Substitutions in a nanobody directed at a bacterial DUF5615 domain-containing protein

The surface covered by the nanobody comprised a helix, a strand and the loops adjoining them, with a second helix at one side. It belonged to a bacterial DUF5615 domain-containing protein, of which the sequence studied may be a single domain. All structures and outcomes described here were predicted computationally, and none was checked by experiment.

Target sequence: MKFLLDQNLPVRLIDAITAFDHEVEHVRLMGLATAGDREIWALAASRGAVVVSKDKDFLLLAQLSASGQPLVHLNLGNCSNDELYAIVRRDWTSVVARLTDGAAIVEVRP

Starting nanobody: QWQLVESGGGLVQAGGSLRLSCTASGFTVSDSVMGWYRQTAGNEREWVALILEDGTTYYADSVKGRFTISRDNAKNTVYLQMNSLKPEDTAVYYCTAMIWDSEESVGYRYWGQGTPVTVSS

Folding the sequences together gives this model.
Amino acid sequence: MKFLLDQNLPVRLIDAITAFDHEVEHVRLMGLATAGDREIWALAASRGAVVVSKDKDFLLLAQLSASGQPLVHLNLGNCSNDELYAIVRRDWTSVVARLTDGAAIVEVRP
Amino acid sequence: QWQLVESGGGLVQAGGSLRLSCTASGFTVSDSVMGWYRQTAGNEREWVALILEDGTTYYADSVKGRFTISRDNAKNTVYLQMNSLKPEDTAVYYCTAMIWDSEESVGYRYWGQGTPVTVSS
Repeated sequence: MKFLLDQNLPVRLIDAITAFDHEVEHVRLMGLATAGDREIWALAASRGAVVVSKDKDFLLLAQLSASGQPLVHLNLGNCSNDELYAIVRRDWTSVVARLTDGAAIVEVRP
Repeated sequence: QWQLVESGGGLVQAGGSLRLSCTASGFTVSDSVMGWYRQTAGNEREWVALILEDGTTYYADSVKGRFTISRDNAKNTVYLQMNSLKPEDTAVYYCTAMIWDSEESVGYRYWGQGTPVTVSS
């Protein structure tokens, strides 16, 4: 499974997700640090990637997607990067299972 | 089982009007994000209109001012009122729903079977 991390997530989150044997890209490493949400969404759709973001504006884009482009929405509030990595390690197997079952949106909470 | 059934498609002359209906069963339309998409031959489905749980509506630029999405909660039905129709509005129109499972924190998208609309010049 492929994941695309938006610009607001720490680049080191790649390492936490890669530990589950998935392909992960980050928009900042692709030279797209200033890309808008619609551009990021279109890129993910073209690469068959699941968008991962804290930004609830992606919820509307997931609603608009005709292709079944999925979203992982990290609804975590204020958290440190270490808290973020711990939550991903805790939940990512379940996230992948829900996406494999055909979920269009998977929400991760603290 | 969740089901979406579209109706109201047909043949209409350019400048005319048509009202599409989408009746849901197995879930309540006001608890879901509902929408209309359309597809022309050889192309991907494109978004037309969306209505959120709170009643907020969104429209594609190509239909703004001509199309109106609405719902009737008593009939568990969503409508697309299409006015000032153009030949380029010719497509198969699909109703869609995003249904949220709060226990699993996941959303699933469902589609109707589609209703064809032909706008003749």

Residues were numbered sequentially along each chain, not by an antibody scheme. Binder residues V33, Y37, W47, L50 and Y58 covered the target helix around L60, Q63 and L64, while CDR3 ran along the target strand from A104 to E107. Each design introduced one substitution into the reference, the best design up to that point, which was initially the starting nanobody.

(1) S105R, in CDR3, left computed binding essentially unchanged. The serine lay against target E107 and shared a backbone hydrogen bond with it. Arginine kept that bond but rested against target R109 instead, where repulsion between positive charges may have cancelled any benefit of the contact. The substitution was not kept.

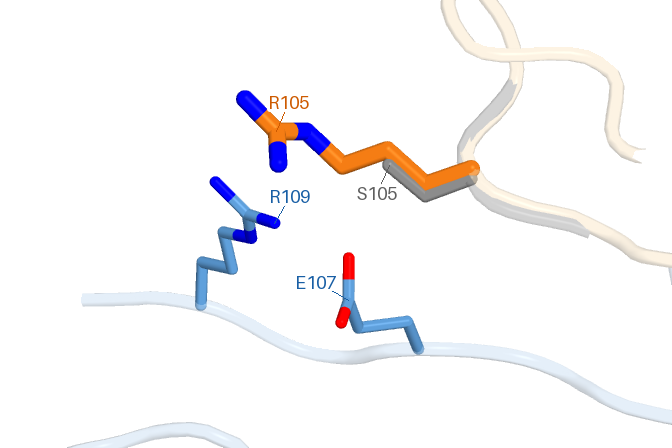
S105R beside target E107 and R109, with the old side chain in gray, the new one in orange and target residues in blue. Each close-up shows one of several predicted models, with close polar atoms joined by dashes; the description keeps to bonds found in a majority of the models.

(2) With G107V, in CDR3, computed binding went down. Valine preserved the glycine's backbone hydrogen bonds to target A104 and I105 and added packing against I105, but binder M98 lost contact with target A104. A branched side chain probably crowded this closely paired stretch, and glycine was retained.

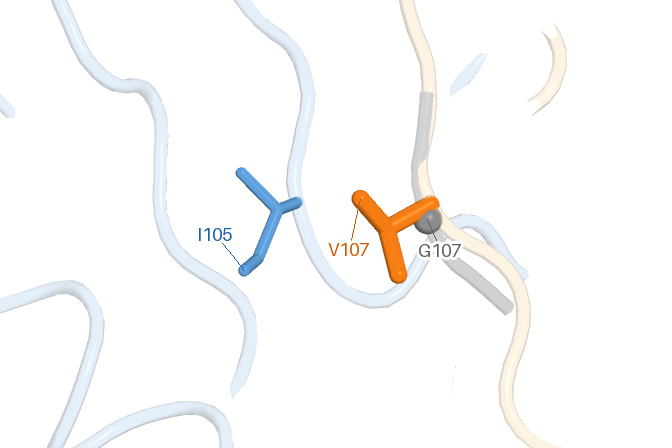
G107V with target I105.

(3) L52Q, in CDR2, raised computed binding. Leucine had made no consistent contact with the target, whereas glutamine formed a hydrogen bond to target Q63. The gain plausibly came from supplying a polar partner to a residue contacted largely by hydrophobic side chains. This design became the reference.

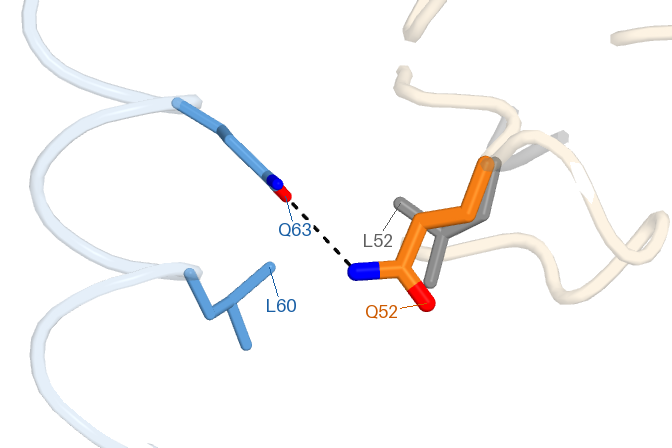
L52Q with target L60 and Q63.

(4) When S105R was added to L52Q, computed binding fell. The nanobody shifted, and position 105 left target E107 for a salt bridge with target D91 and hydrogen bonds to the backbone of target R109 and P110, close to the like-charged target R90. Further contacts arose with target S94 and R109, but binder Y37 lost its hold on target L64, and binder Q52 its bond to target Q63. The new contacts apparently did not repay these losses, so serine stayed.

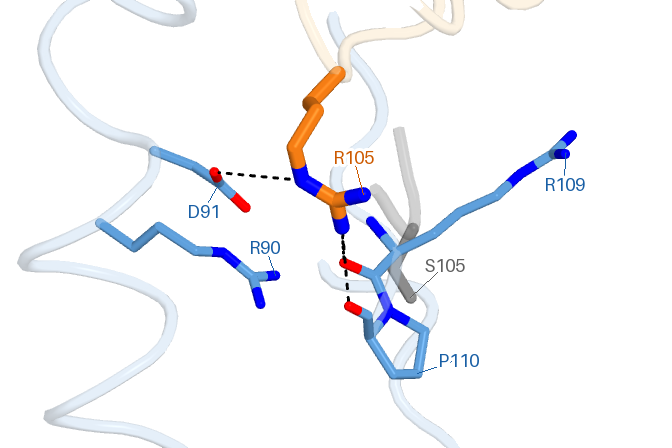
S105R with target R90, D91, R109 and P110, the old binder being laid onto the new pose.

(5) S102E, in CDR3, made no appreciable difference to computed binding. Serine had no regular partner, and glutamate formed a salt bridge with target R109. Surface ion pairs often yield little because both charges are already well solvated, which may have applied here. The reference was unchanged.

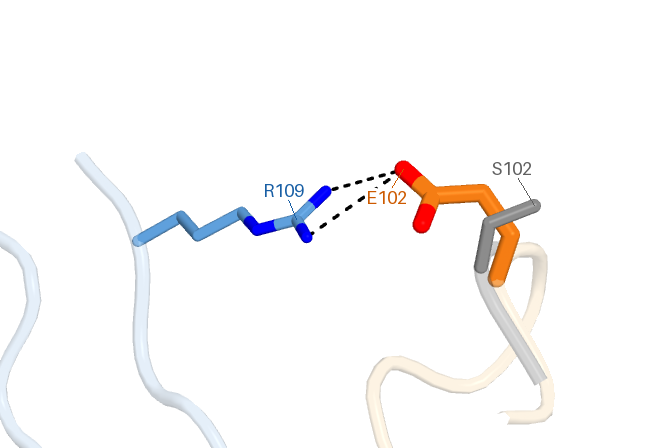
S102E with target R109.

(6) After M98I, in CDR3, computed binding went up. Methionine had touched target Q63 and I105; isoleucine touched only Q63, while binder Y108 gained a contact with target D101. The shorter, less flexible side chain may have helped the loop settle, although the contacts alone did not clearly explain the gain. The reference now carried L52Q and M98I.

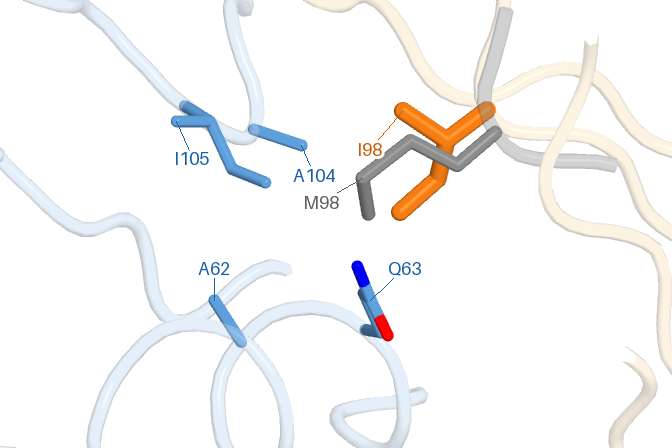
M98I among target A62, Q63, A104 and I105.

(7) S102E was introduced into this new reference, and computed binding stayed about level. Glutamate again paired with target R109 where serine had had no lasting contact. The salt bridge thus brought no evident benefit in either background, and it was not carried forward.

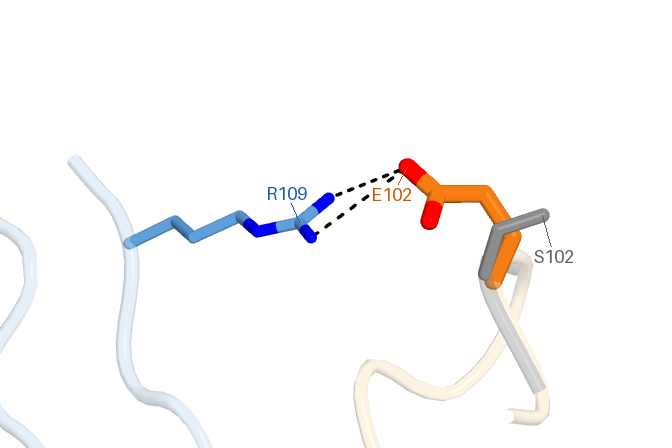
S102E beside target R109.

(8) E104D, in CDR3, had little effect on computed binding. Glutamate had formed a salt bridge with target R98, which aspartate, one methylene shorter, scarcely reached. This suggested that the bridge contributed little, though the negative charge itself might still have mattered. Glutamate was retained.

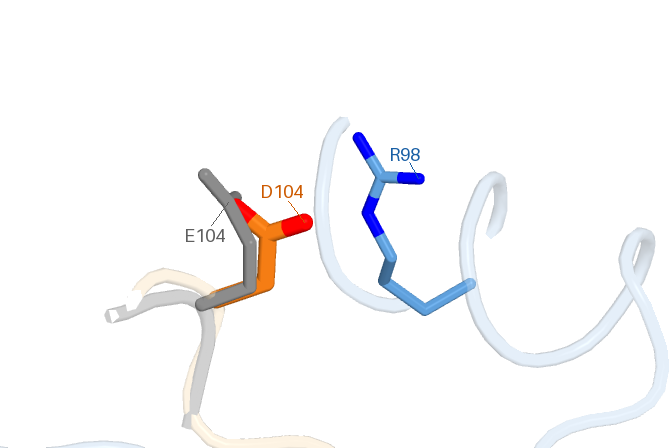
E104D with target R98.

(9) With E104L, computed binding held steady. Leucine removed both the charge and the salt bridge, and only grazed target R98. Together with the aspartate design, this implied that neither was needed at this position. The reference remained as it was.

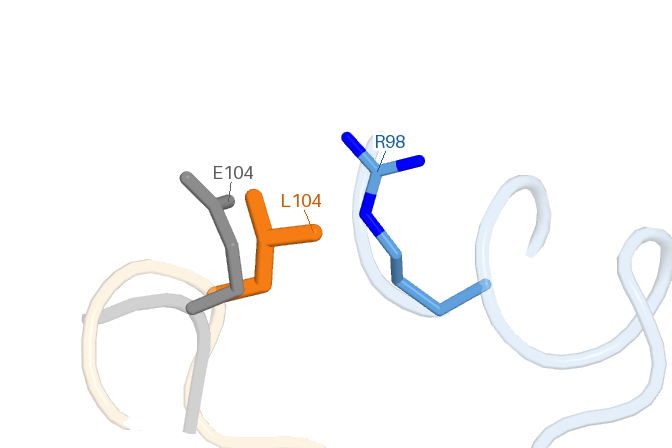
E104L with target R98.

(10) G107D sent computed binding sharply down. The backbone bonds to target A104 and I105 survived, and aspartate pressed against I105, but packing was lost between binder W100 and target I105 and between binder S105 and target E107. Crowding was probably compounded by placing a carboxylate against a hydrophobic residue and near the acidic target E107. The design was discarded.

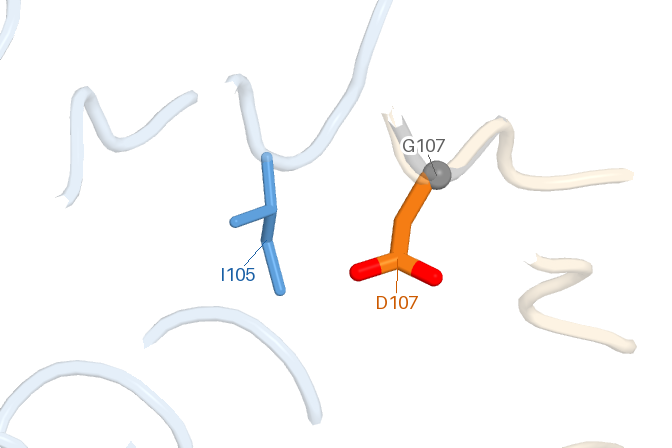
G107D with target I105.

(11) R109Q, in the binder's CDR3, produced a large drop in computed binding. Arginine had donated hydrogen bonds to the backbone of target A62, Q63 and S65, at the end of the helix, where free carbonyls suit a positive group. The variant could not be placed reliably on the target, so its contacts were unknown; the shorter, neutral glutamine presumably could not take over that role. Arginine was kept.

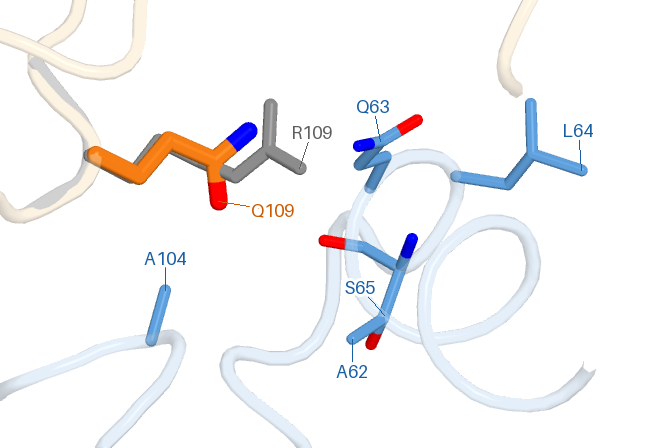
R109Q laid onto the earlier design's pose, with target A62, Q63, L64, S65 and A104.

(12) Following V33L, in CDR1, computed binding fell steeply. Both side chains lay against target Q63, but with leucine the hydrogen bond from binder Q52 to that residue disappeared. The extra bulk seemed to have disturbed a close fit around the target glutamine, and valine was retained.

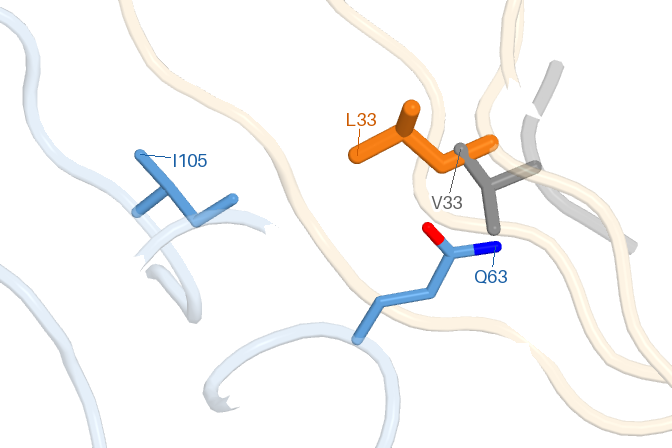
V33L with target Q63 and I105.

(13) Y58G, in CDR2, lowered computed binding markedly. The tyrosine had rested on target L60, whereas glycine made no persistent contact, and the bond between binder Q52 and target Q63 was also lost. The ring probably both covered the hydrophobic leucine and helped hold CDR2 in position. Tyrosine stayed in the reference.

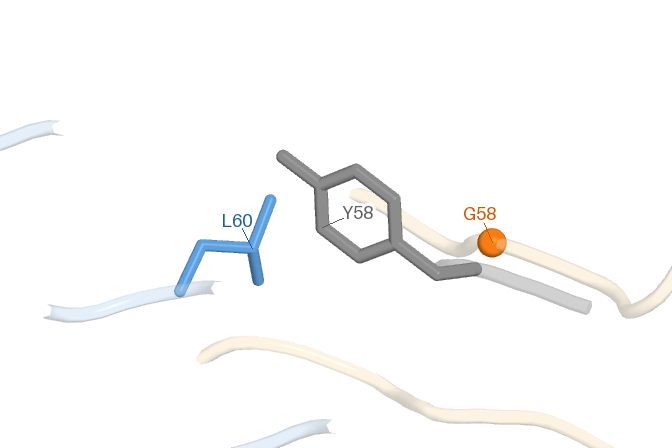
Y58G with target L60.

(14) With V106A, in the binder's CDR3, computed binding rose. Valine had contacted target R98, A103 and V106; alanine kept R98 and V106, while binder Y37 lost its hydrogen bond to the backbone of target Q63. These losses did not explain the improvement, although a smaller side chain might have sat more easily against the strand. The substitution joined L52Q and M98I in the reference.

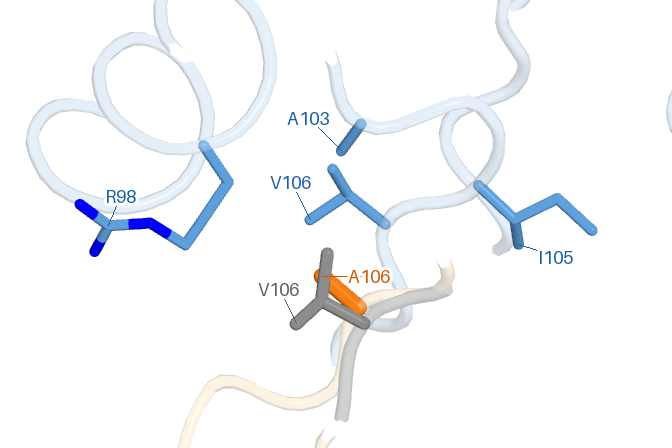
V106A among target R98, A103, I105 and V106.

(15) S105R, made in this background, left computed binding about where it had been. Serine had contacted target E107 and hydrogen-bonded to target R109. Arginine kept the backbone bond and packing with E107 and added a salt bridge to it, but also lay against the positive target R109. Attraction and repulsion may have balanced, and the substitution was not adopted.

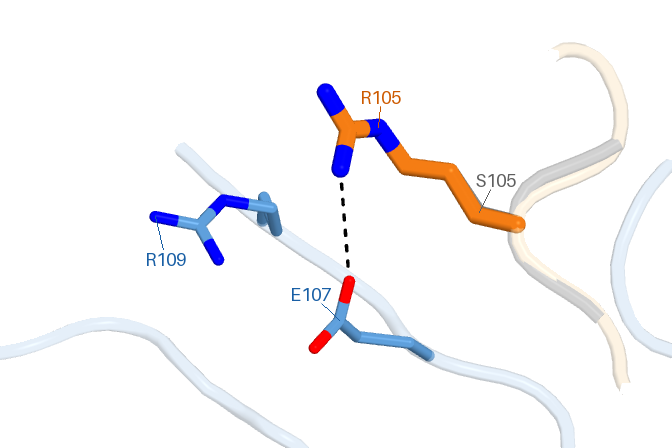
S105R with target E107 and R109.

(16) G107R brought computed binding down. Arginine retained the backbone bonds to target A104 and I105, leaned on I105 and formed a salt bridge with target E107. As with aspartate, however, binder W100 no longer packed against target I105, nor binder S105 against target E107. Hydrophobic, acidic and basic replacements had all fared worse than glycine, pointing to a lack of room, and glycine was kept.

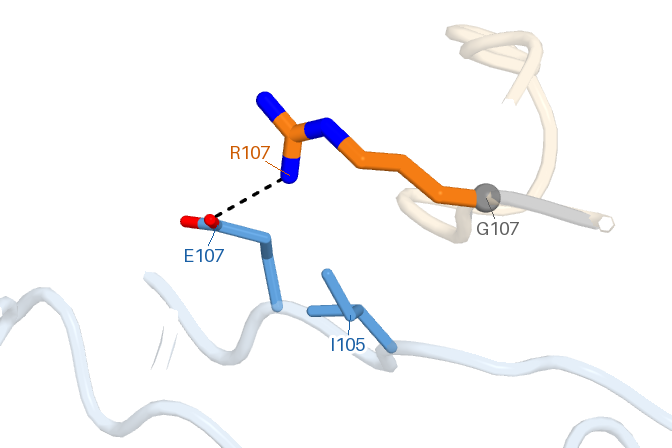
G107R with target I105 and E107.

The best design overall was design 14, which combined L52Q, M98I and V106A. Its computed binding was far above that of the starting nanobody, and its interface was predicted with confidence.

Final nanobody: QWQLVESGGGLVQAGGSLRLSCTASGFTVSDSVMGWYRQTAGNEREWVALIQEDGTTYYADSVKGRFTISRDNAKNTVYLQMNSLKPEDTAVYYCTAIIWDSEESAGYRYWGQGTPVTVSS

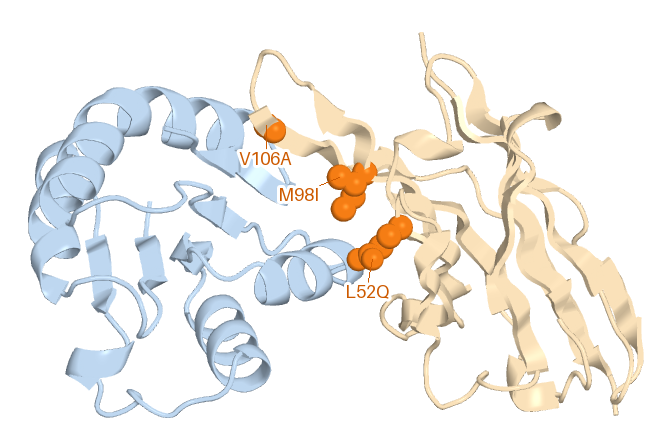
The whole final complex, with the target in pale blue, the binder in pale orange and the side chains that differ from the start as orange spheres.

Taken together, the predictions favored a binder that held both the helix and the strand of this target. At the helix, they favored surrounding target Q63 with a compact valine at binder position 33, a hydrogen-bonding glutamine at 52 and an isoleucine at 98, together with an aromatic residue at 58 over target L60 and an arginine at 109 reaching the backbone at the helix end. Binder Y37, W47 and L50 also met the helix, and W100 and Y108 the strand and its preceding loop, but these were not varied. Along the strand, the predictions favored backbone pairing with small binder residues: alanine at 106, glycine at 107 and serine at 105, where arginine never helped. Salt bridges from binder positions 102 and 104 made little predicted difference. The changes to avoid were a side chain at 107, especially an acidic one, extra bulk at 33, and removal of the ring at 58 or the arginine at 109.